# Fitting a minibinder to a CENP-V/GFA domain

Burying a nonpolar side chain spares it contact with water, whereas burying a polar one costs hydrogen bonds that a partner must repay. A surface that mixes the two kinds poses this trade at every position. The site here, on a CENP-V/GFA domain-containing protein from Vibrionaceae, was such a surface, with aromatic rings and methionines among acidic and basic groups.

Target sequence: MPKQAAKQDTEPYYGQCQCGAVKFCITPPTSFCSHCHCYYCQQSHGAAFVTWVGSYEDKVDIQVSTNAKVQWYQSSEFSQRGFCSNCGSRMFFKSSMCLGELHVARALIAGDIDRQPEQHDFYDQNPKWSIAKDHLPAVMTTDEALARYKQIPNGK

Starting minibinder, 88 residues: MSAEFELLGFRVSLHVQGVEFRSREEVEEFLRQVREHLPEVIDEMKRKGIRRMFVEIRVRFGGKEYLFMLNARLSEETNDLKVVALQV

Predicted complex (target, then binder):
Amino acid sequence: MPKQAAKQDTEPYYGQCQCGAVKFCITPPTSFCSHCHCYYCQQSHGAAFVTWVGSYEDKVDIQVSTNAKVQWYQSSEFSQRGFCSNCGSRMFFKSSMCLGELHVARALIAGDIDRQPEQHDFYDQNPKWSIAKDHLPAVMTTDEALARYKQIPNGK
Amino acid sequence: MSAEFELLGFRVSLHVQGVEFRSREEVEEFLRQVREHLPEVIDEMKRKGIRRMFVEIRVRFGGKEYLFMLNARLSEETNDLKVVALQV
């Protein structure tokens, strides 16, 4: 890795899109890891959910080769989703609700990282044909414990 | 605007976006109401092991009611709560 620091520095996490044209390096620590079941994550990735790793724009080094780029889609009033223009891999998420953060699809990160998934987000939007069987806490948009506080009805 | 305060043993950092306060009184009215809402959010997040949550609240200041979206992040390891409040 061309930018890897000296042995005494924090060991980074590496990943890439399917075709390899977009590569990234994450300087730990990560800030969170969770499974997002919202409709937008389902639609954007063609999947029952997306596992996201939270980090920051200044801790994720992105290198792009050839004529590829990270292309951004404004998926909602608050959110953008980044993907490889060459292969379409859906890689990144950022939002005005969390300025300065860059979230990275866990599946694209090679090897182990400093955390495991911690919770399911927007689980009330989870498709009925894909049932989580772990014991992680599930956050619902209609959680009765916070019924007096209206939650965002849209996901990521 | 930004504010820092302590609540239930957590260091709270609050960042507010999407609104311009017209007076110090409006800022104080806003902060009081946010501080009144946060204890229940913290307790629920701790009880359920939830580390990240979006909560919509209603806040009144300057004679008007506003809707804010709170993006709340709790770390029991560092005793920090980070909150970004955005007017919606």
């Amino acid at each position: 890795m061309p930018k890897q620091a000296a042995k005494q520095d924090t060991e980074p996490y590496y990943g890439q899109c399917q075709c390899g044209a977009v590569k990234f390096c994450i300087t730990p620590p990560t800030s969170f890891c969770s499974h997002c079941h919202c409709y937008y994550c389902q639609q954007s990735h063609g999947a029952a959910f997306v596992t996201w790793v939270g980090s920051y724009e200044d801790k994720v080094d992105i290198q792009v080769s050839t004529n590829a780029k990270v292309q951004w889609y404004q998926s909602s009033e608050f959110s953008q989703r980044g993907f490889c223009s060459n292969c379409g891999s859906r890689m990144f998420f950022k939002s005005s609700m969390c300025l300065g953060e860059l979230h990275v699809a866990r599946a694209l990160i090679a090897g182990d990282i400093d955390r495991q998934p911690e919770q399911h987000d927007f689980y009330d939007q989870n498709p009925k044909w894909s049932i989580a069987k772990d014991h992680l806490p599930a956050v619902m948009t209609t959680d009765e414990a916070l019924a007096r506080y209206k939650q965002i009805p849209n996901g990521k | 605007m930004s504010a820092e305060f302590e609540l239930l043993g957590f260091r709270v950092s609050l960042h507010v976006q999407g609104v311009e306060f017209r007076s110090r009184e409006e800022v104080e009215e806003f902060l009081r109401q946010v501080r009144e809402h946060l204890p229940e959010v913290i307790d629920e997040m701790k009880r359920k092991g939830i580390r990240r949550m979006f909560v919509e609240i209603r806040v009144r200041f300057g004679g008007k009611e506003y809707l804010f979206m709170l993006n709340a992040r709790l770390s029991e390891e560092t005793n920090d709560l980070k909150v970004v409040a955005l007017q919606v």

All structures and binding effects here came from computation, not from measurement. Every change was made in the binder, and each mutant was built on and compared with the current lead, initially the starting design.

## Arg52Leu/Glu56Arg

This mutant scored below the starting design. In the binder's third strand, Arg52 had packed against target Phe32, hydrogen-bonded to Ser34 and, through its backbone, to Gln119, and formed a salt bridge with Asp121. Binder Glu56, on the same strand, had no steady partner. The mutant gave no reliable pose. Leucine cannot supply arginine's polar side-chain contacts, but the charge reversal at 56 may also have mattered.

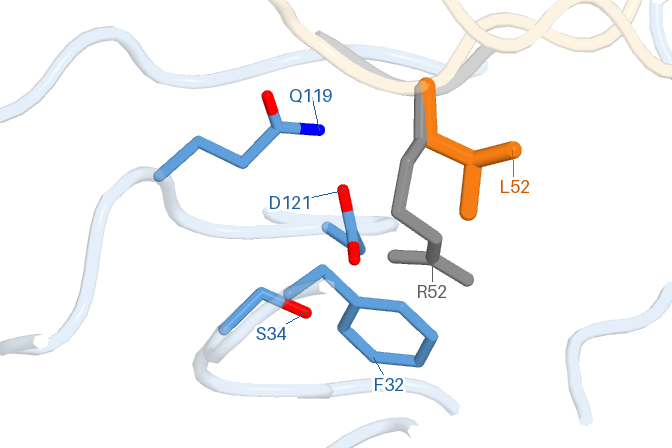
Arg52Leu overlaid on the earlier pose near Phe32, Ser34, Gln119 and Asp121, with the old side chain gray, the new one orange and target residues blue. Only one of the repeated predictions is pictured each time, with dashes for its possible hydrogen bonds; the description keeps to bonds found in a majority of the models.

## Arg52Tyr

Computed binding went down with Arg52Tyr, and again no placement could be trusted. Tyrosine can pack and hydrogen-bond, but it is rigid and neutral. The position seemed to need arginine's reach or its charge opposite target Asp121.

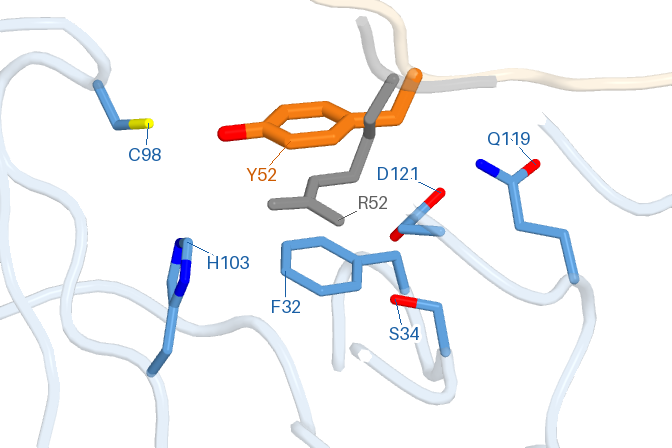
Arg52Tyr with target Phe32, Ser34, Gln119 and Asp121.

## Phe54Val/Leu86Ala

Phe54Val/Leu86Ala scored below the current lead. Binder Phe54, in strand 3, had rested on target Phe122, and Leu86, in strand 5, on target Phe78 and Met97. Shrinking both probably removed too much nonpolar contact, though the uncertain pose left the cause open.

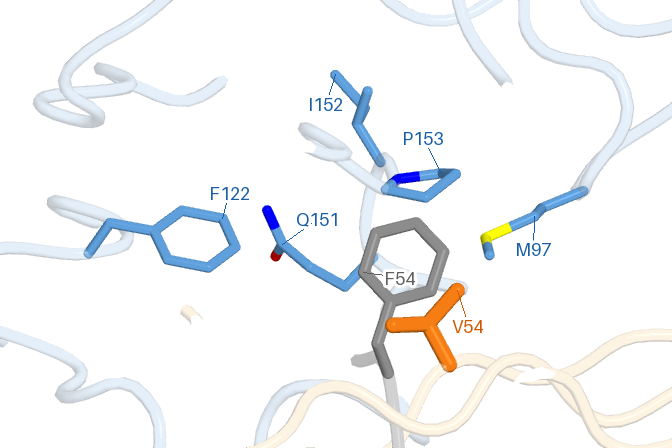
Phe54Val with target Met97, Phe122 and Ile152.

## His37Val/Phe54Tyr

With His37Val/Phe54Tyr, computed binding went up, and both changes were carried forward. In the binder's first helix, His37 had lacked a steady contact, whereas valine packed against target Tyr149. The ring at 54 moved from target Phe122 to Met97. Added nonpolar contact was a plausible benefit, but this comparison could not divide the credit.

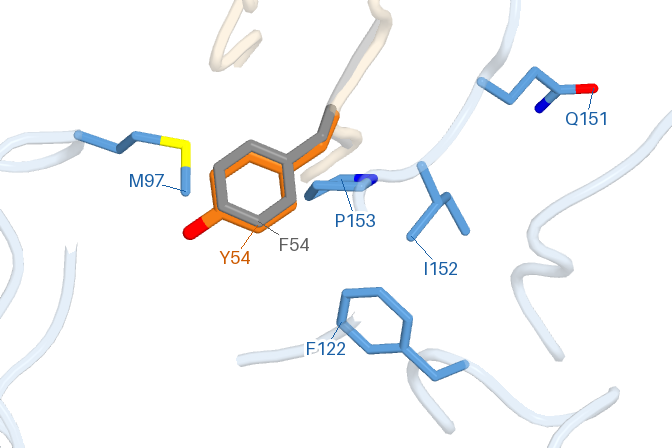
Phe54Tyr with target Met97, Phe122 and Ile152.

## Lys48Met

Lys48Met scored far above the current lead and replaced it. This helix 1 position gave up a salt bridge with target Asp143 and instead packed on the target's Pro137, Ala138 and Val139. A flexible, uncharged chain apparently suited that nonpolar loop better than lysine did.

The pose also shifted. Binder Gln17 gained hydrogen bonding and packing with target Ser96, and binder Ile50 reached target Gln119. Binder Val37 and Glu40 lost their contacts in the target's Arg148–Tyr149 region.

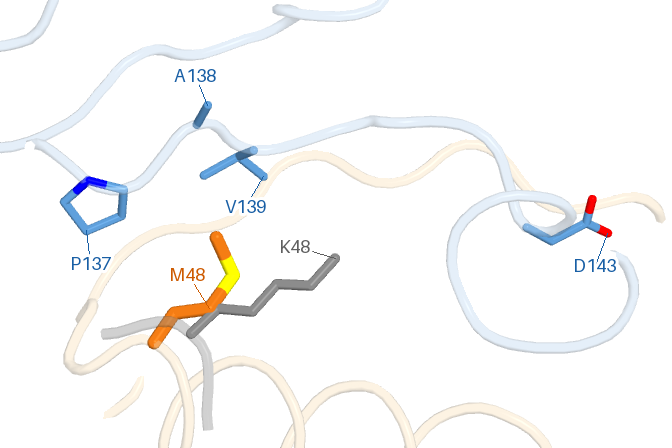
Lys48Met with target Pro137, Ala138, Val139 and Asp143.

## Arg52His

Computed binding fell sharply with Arg52His. Histidine still packed on target Phe32 and hydrogen-bonded to Gln119 and Asp121, but the salt bridge was gone. The binder shifted, losing the hydrogen bonds from its Gln17 to target Ser96 and the contact of its Met48 with Pro137. As with tyrosine, a largely neutral ring seemed a poor substitute for a long cation.

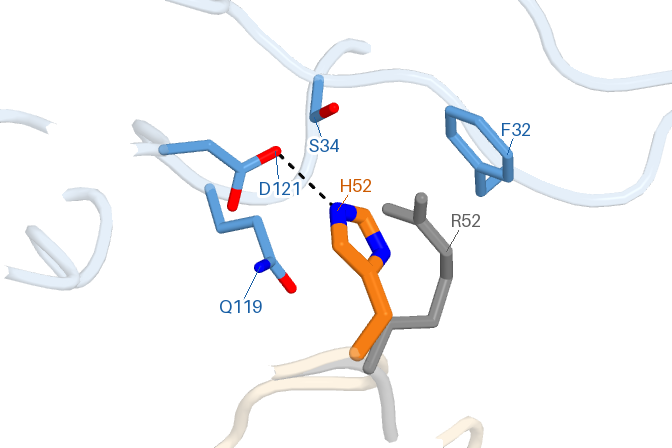
Arg52His with target Phe32, Ser34, Gln119 and Asp121.

## Tyr54Phe

The reversion Tyr54Phe scored far below the current lead. Tyrosine had by now settled against target Phe122, and phenylalanine packed there too. Elsewhere, binder Glu40 regained a salt bridge with target Arg148, while binder Gln17 lost packing on Ser96 and binder Arg58 lost a backbone hydrogen bond to Asp143. This single change showed that the hydroxyl mattered to the prediction, although no hydrogen bond from it explained why.

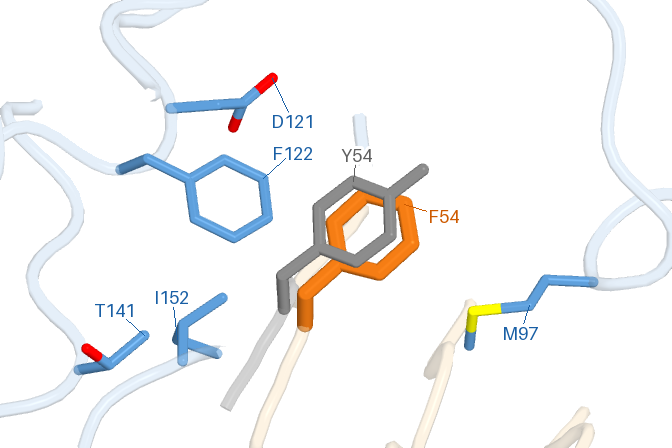
Tyr54Phe with target Met97, Asp121, Phe122 and Thr141.

## Tyr54Ser/Val55Leu

These neighboring changes in strand 3 sent computed binding far down. Ser54 touched target Ile152 rather than Phe122, and the side chain at 55 moved from target Leu146 to Tyr149. Backbone hydrogen bonds from binder Glu56 and Arg58 to target Asp143 disappeared. A hydroxyl without the ring may have been insufficient, or the larger leucine may have displaced the strand.

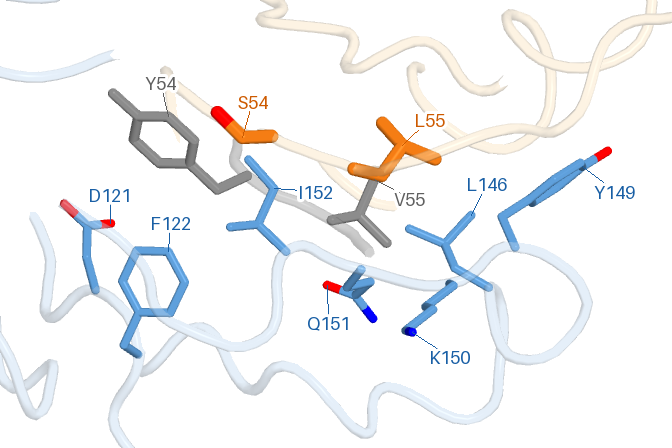
Tyr54Ser/Val55Leu with target Phe122, Leu146, Tyr149 and Ile152.

## Asn71Pro/Leu86Phe

This pair scored well below the current lead, and no dependable pose emerged. Binder Asn71, in strand 4, had only grazed target Met97, while Leu86 had packed on Phe78 and Met97. Proline lacks the backbone NH used in sheet pairing, and phenylalanine could have crowded the space that leucine filled. Either might have been responsible.

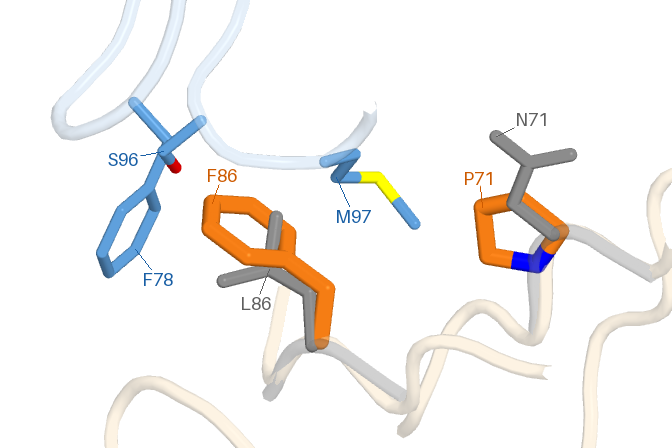
Leu86Phe and Asn71Pro overlaid on the earlier pose near target Phe78, Ser96 and Met97.

## Met53Val/Tyr54Arg

Computed binding dropped steeply for Met53Val/Tyr54Arg. These strand 3 residues had packed on target Val139 and Phe122, respectively. In the shifted pose, Val53 merely brushed target Leu146 and Gln151, and Arg54 skimmed Lys150, Gln151 and Ile152. Binder Gln17 also left target Ser96. Trading two packed side chains for glancing contacts probably outweighed the renewed contacts of binder Val37 and Glu40.

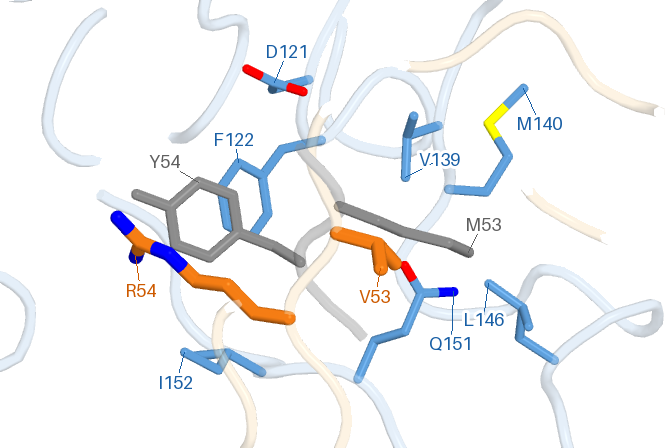
Tyr54Arg and Met53Val with target Phe122, Val139, Leu146, Gln151 and Ile152.

## Lys82Arg

Lys82Arg scored about level with the current lead and was not kept. Neither side chain at this strand 5 position touched the target steadily, and the charge was preserved. Binder Arg58 lost its backbone hydrogen bond to target Asp143, suggesting that this bond alone counted for little.

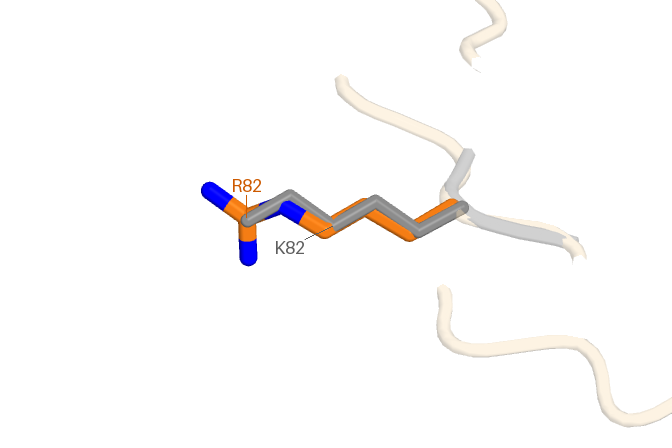
Lys82Arg, with no target residue close enough to be drawn.

## Arg73Phe

A large fall in computed binding followed Arg73Phe. In strand 4, arginine had formed a salt bridge with target Glu101, whereas phenylalanine packed on target Ser31 and Phe32. The pose moved, and binder Gln17 lost its hold on target Ser96. The new packing apparently could not replace the charge pair and the orientation it supported.

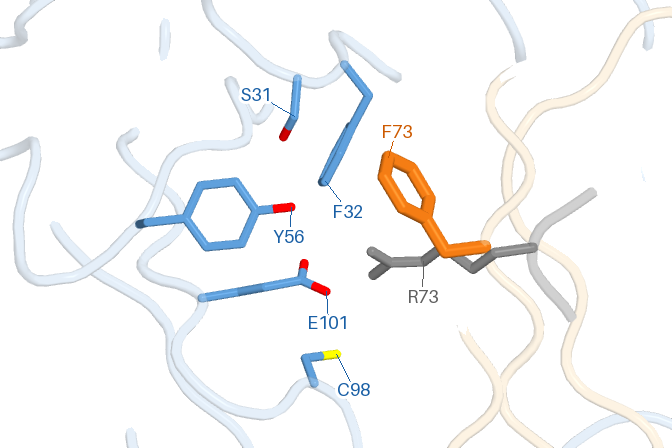
Arg73Phe with target Ser31, Phe32 and Glu101.

## Leu86Arg/Val88Ile

The mutant Leu86Arg/Val88Ile scored below the current lead. Arg86 kept the packing on target Phe78 and Met97 and added a salt bridge with Glu77. At the binder's C-terminus, Ile88 reached target Phe78, where valine had made no steady contact. Binder Gln17 lost packing on target Ser96. The added contacts did not explain the decline, though placing a charge beside nonpolar groups may have been costly.

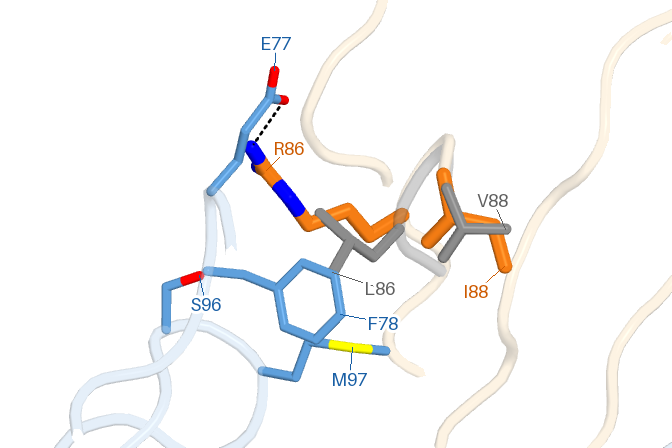
Leu86Arg/Val88Ile with target Glu77, Phe78 and Met97.

## Gln17Leu/Glu56Asp

Computed binding rose with Gln17Leu/Glu56Asp, which became the current lead. In strand 2, Leu17 kept the packing on target Ser96 without glutamine's hydrogen bonds. In strand 3, Asp56 retained backbone pairing with target Thr141 but not with Asp143. Meanwhile, binder Glu40 gained packing and a salt bridge with target Arg148, and binder Val41 met Leu146. Closer engagement of that target helix may have helped, but neither change was tested alone.

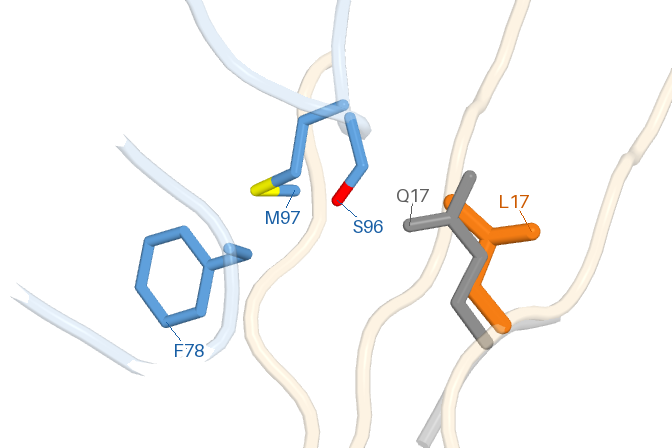
Gln17Leu with target Phe78, Ser96 and Met97.

## Glu40Asp/Ile50Leu

Although chemically conservative, Glu40Asp/Ile50Leu scored far below the current lead. Glu40, in helix 1, had held target Arg148 through packing, a salt bridge and a hydrogen bond to its backbone. The shorter aspartate made only faint contact with target Leu146 and Lys150, and binder Val41 lost Leu146. In the following binder loop, Leu50 kept isoleucine's partners, target Gln119, Pro137 and Val139. Lost reach at 40 was therefore the likelier cause, though it was not isolated.

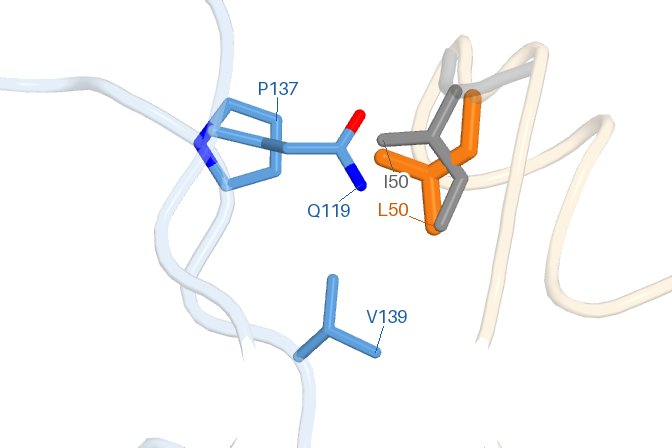
Ile50Leu with target Gln119, Pro137 and Val139.

## What the predictions favored

The best design carried Gln17Leu/His37Val/Lys48Met/Phe54Tyr/Glu56Asp. It scored far above the starting design, and its interface was predicted with confidence.

Its sequence: MSAEFELLGFRVSLHVLGVEFRSREEVEEFLRQVREVLPEVIDEMKRMGIRRMYVDIRVRFGGKEYLFMLNARLSEETNDLKVVALQV

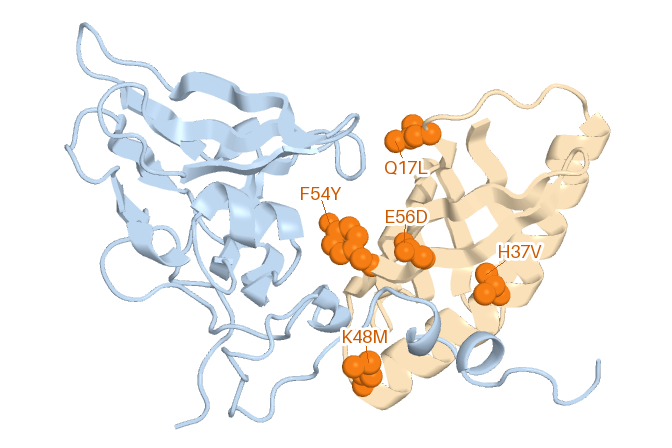
The whole final complex, with the target pale blue, the binder pale orange and side chains that differ from the start as orange spheres.

The predictions favored nonpolar side chains over the target's nonpolar patches. Binder Met48, Ile50 and Met53 covered the Pro137–Val139 loop, Val41 and Val55 met Leu146, and Met69, Val84 and Leu86 gathered around Met97. Against target Phe122, position 54 did best as tyrosine, with both ring and hydroxyl.

They also favored long charged side chains facing opposite charges: binder Arg52 at target Asp121, Arg73 at Glu101 and, less certainly, Glu40 at Arg148. Backbone pairing from binder position 56 to target Thr141 tied the third strand to the site.

The changes to avoid, by these predictions, were rings at 52 or 73 and a return to lysine at 48 or phenylalanine at 54. Paired changes also cautioned against shortening 40 or 53, placing proline at 71, and making 86 smaller, bulkier or charged. An extra salt bridge was no guarantee of better predicted binding, which seemed to depend more on each side chain's length and polarity matching the patch beneath it.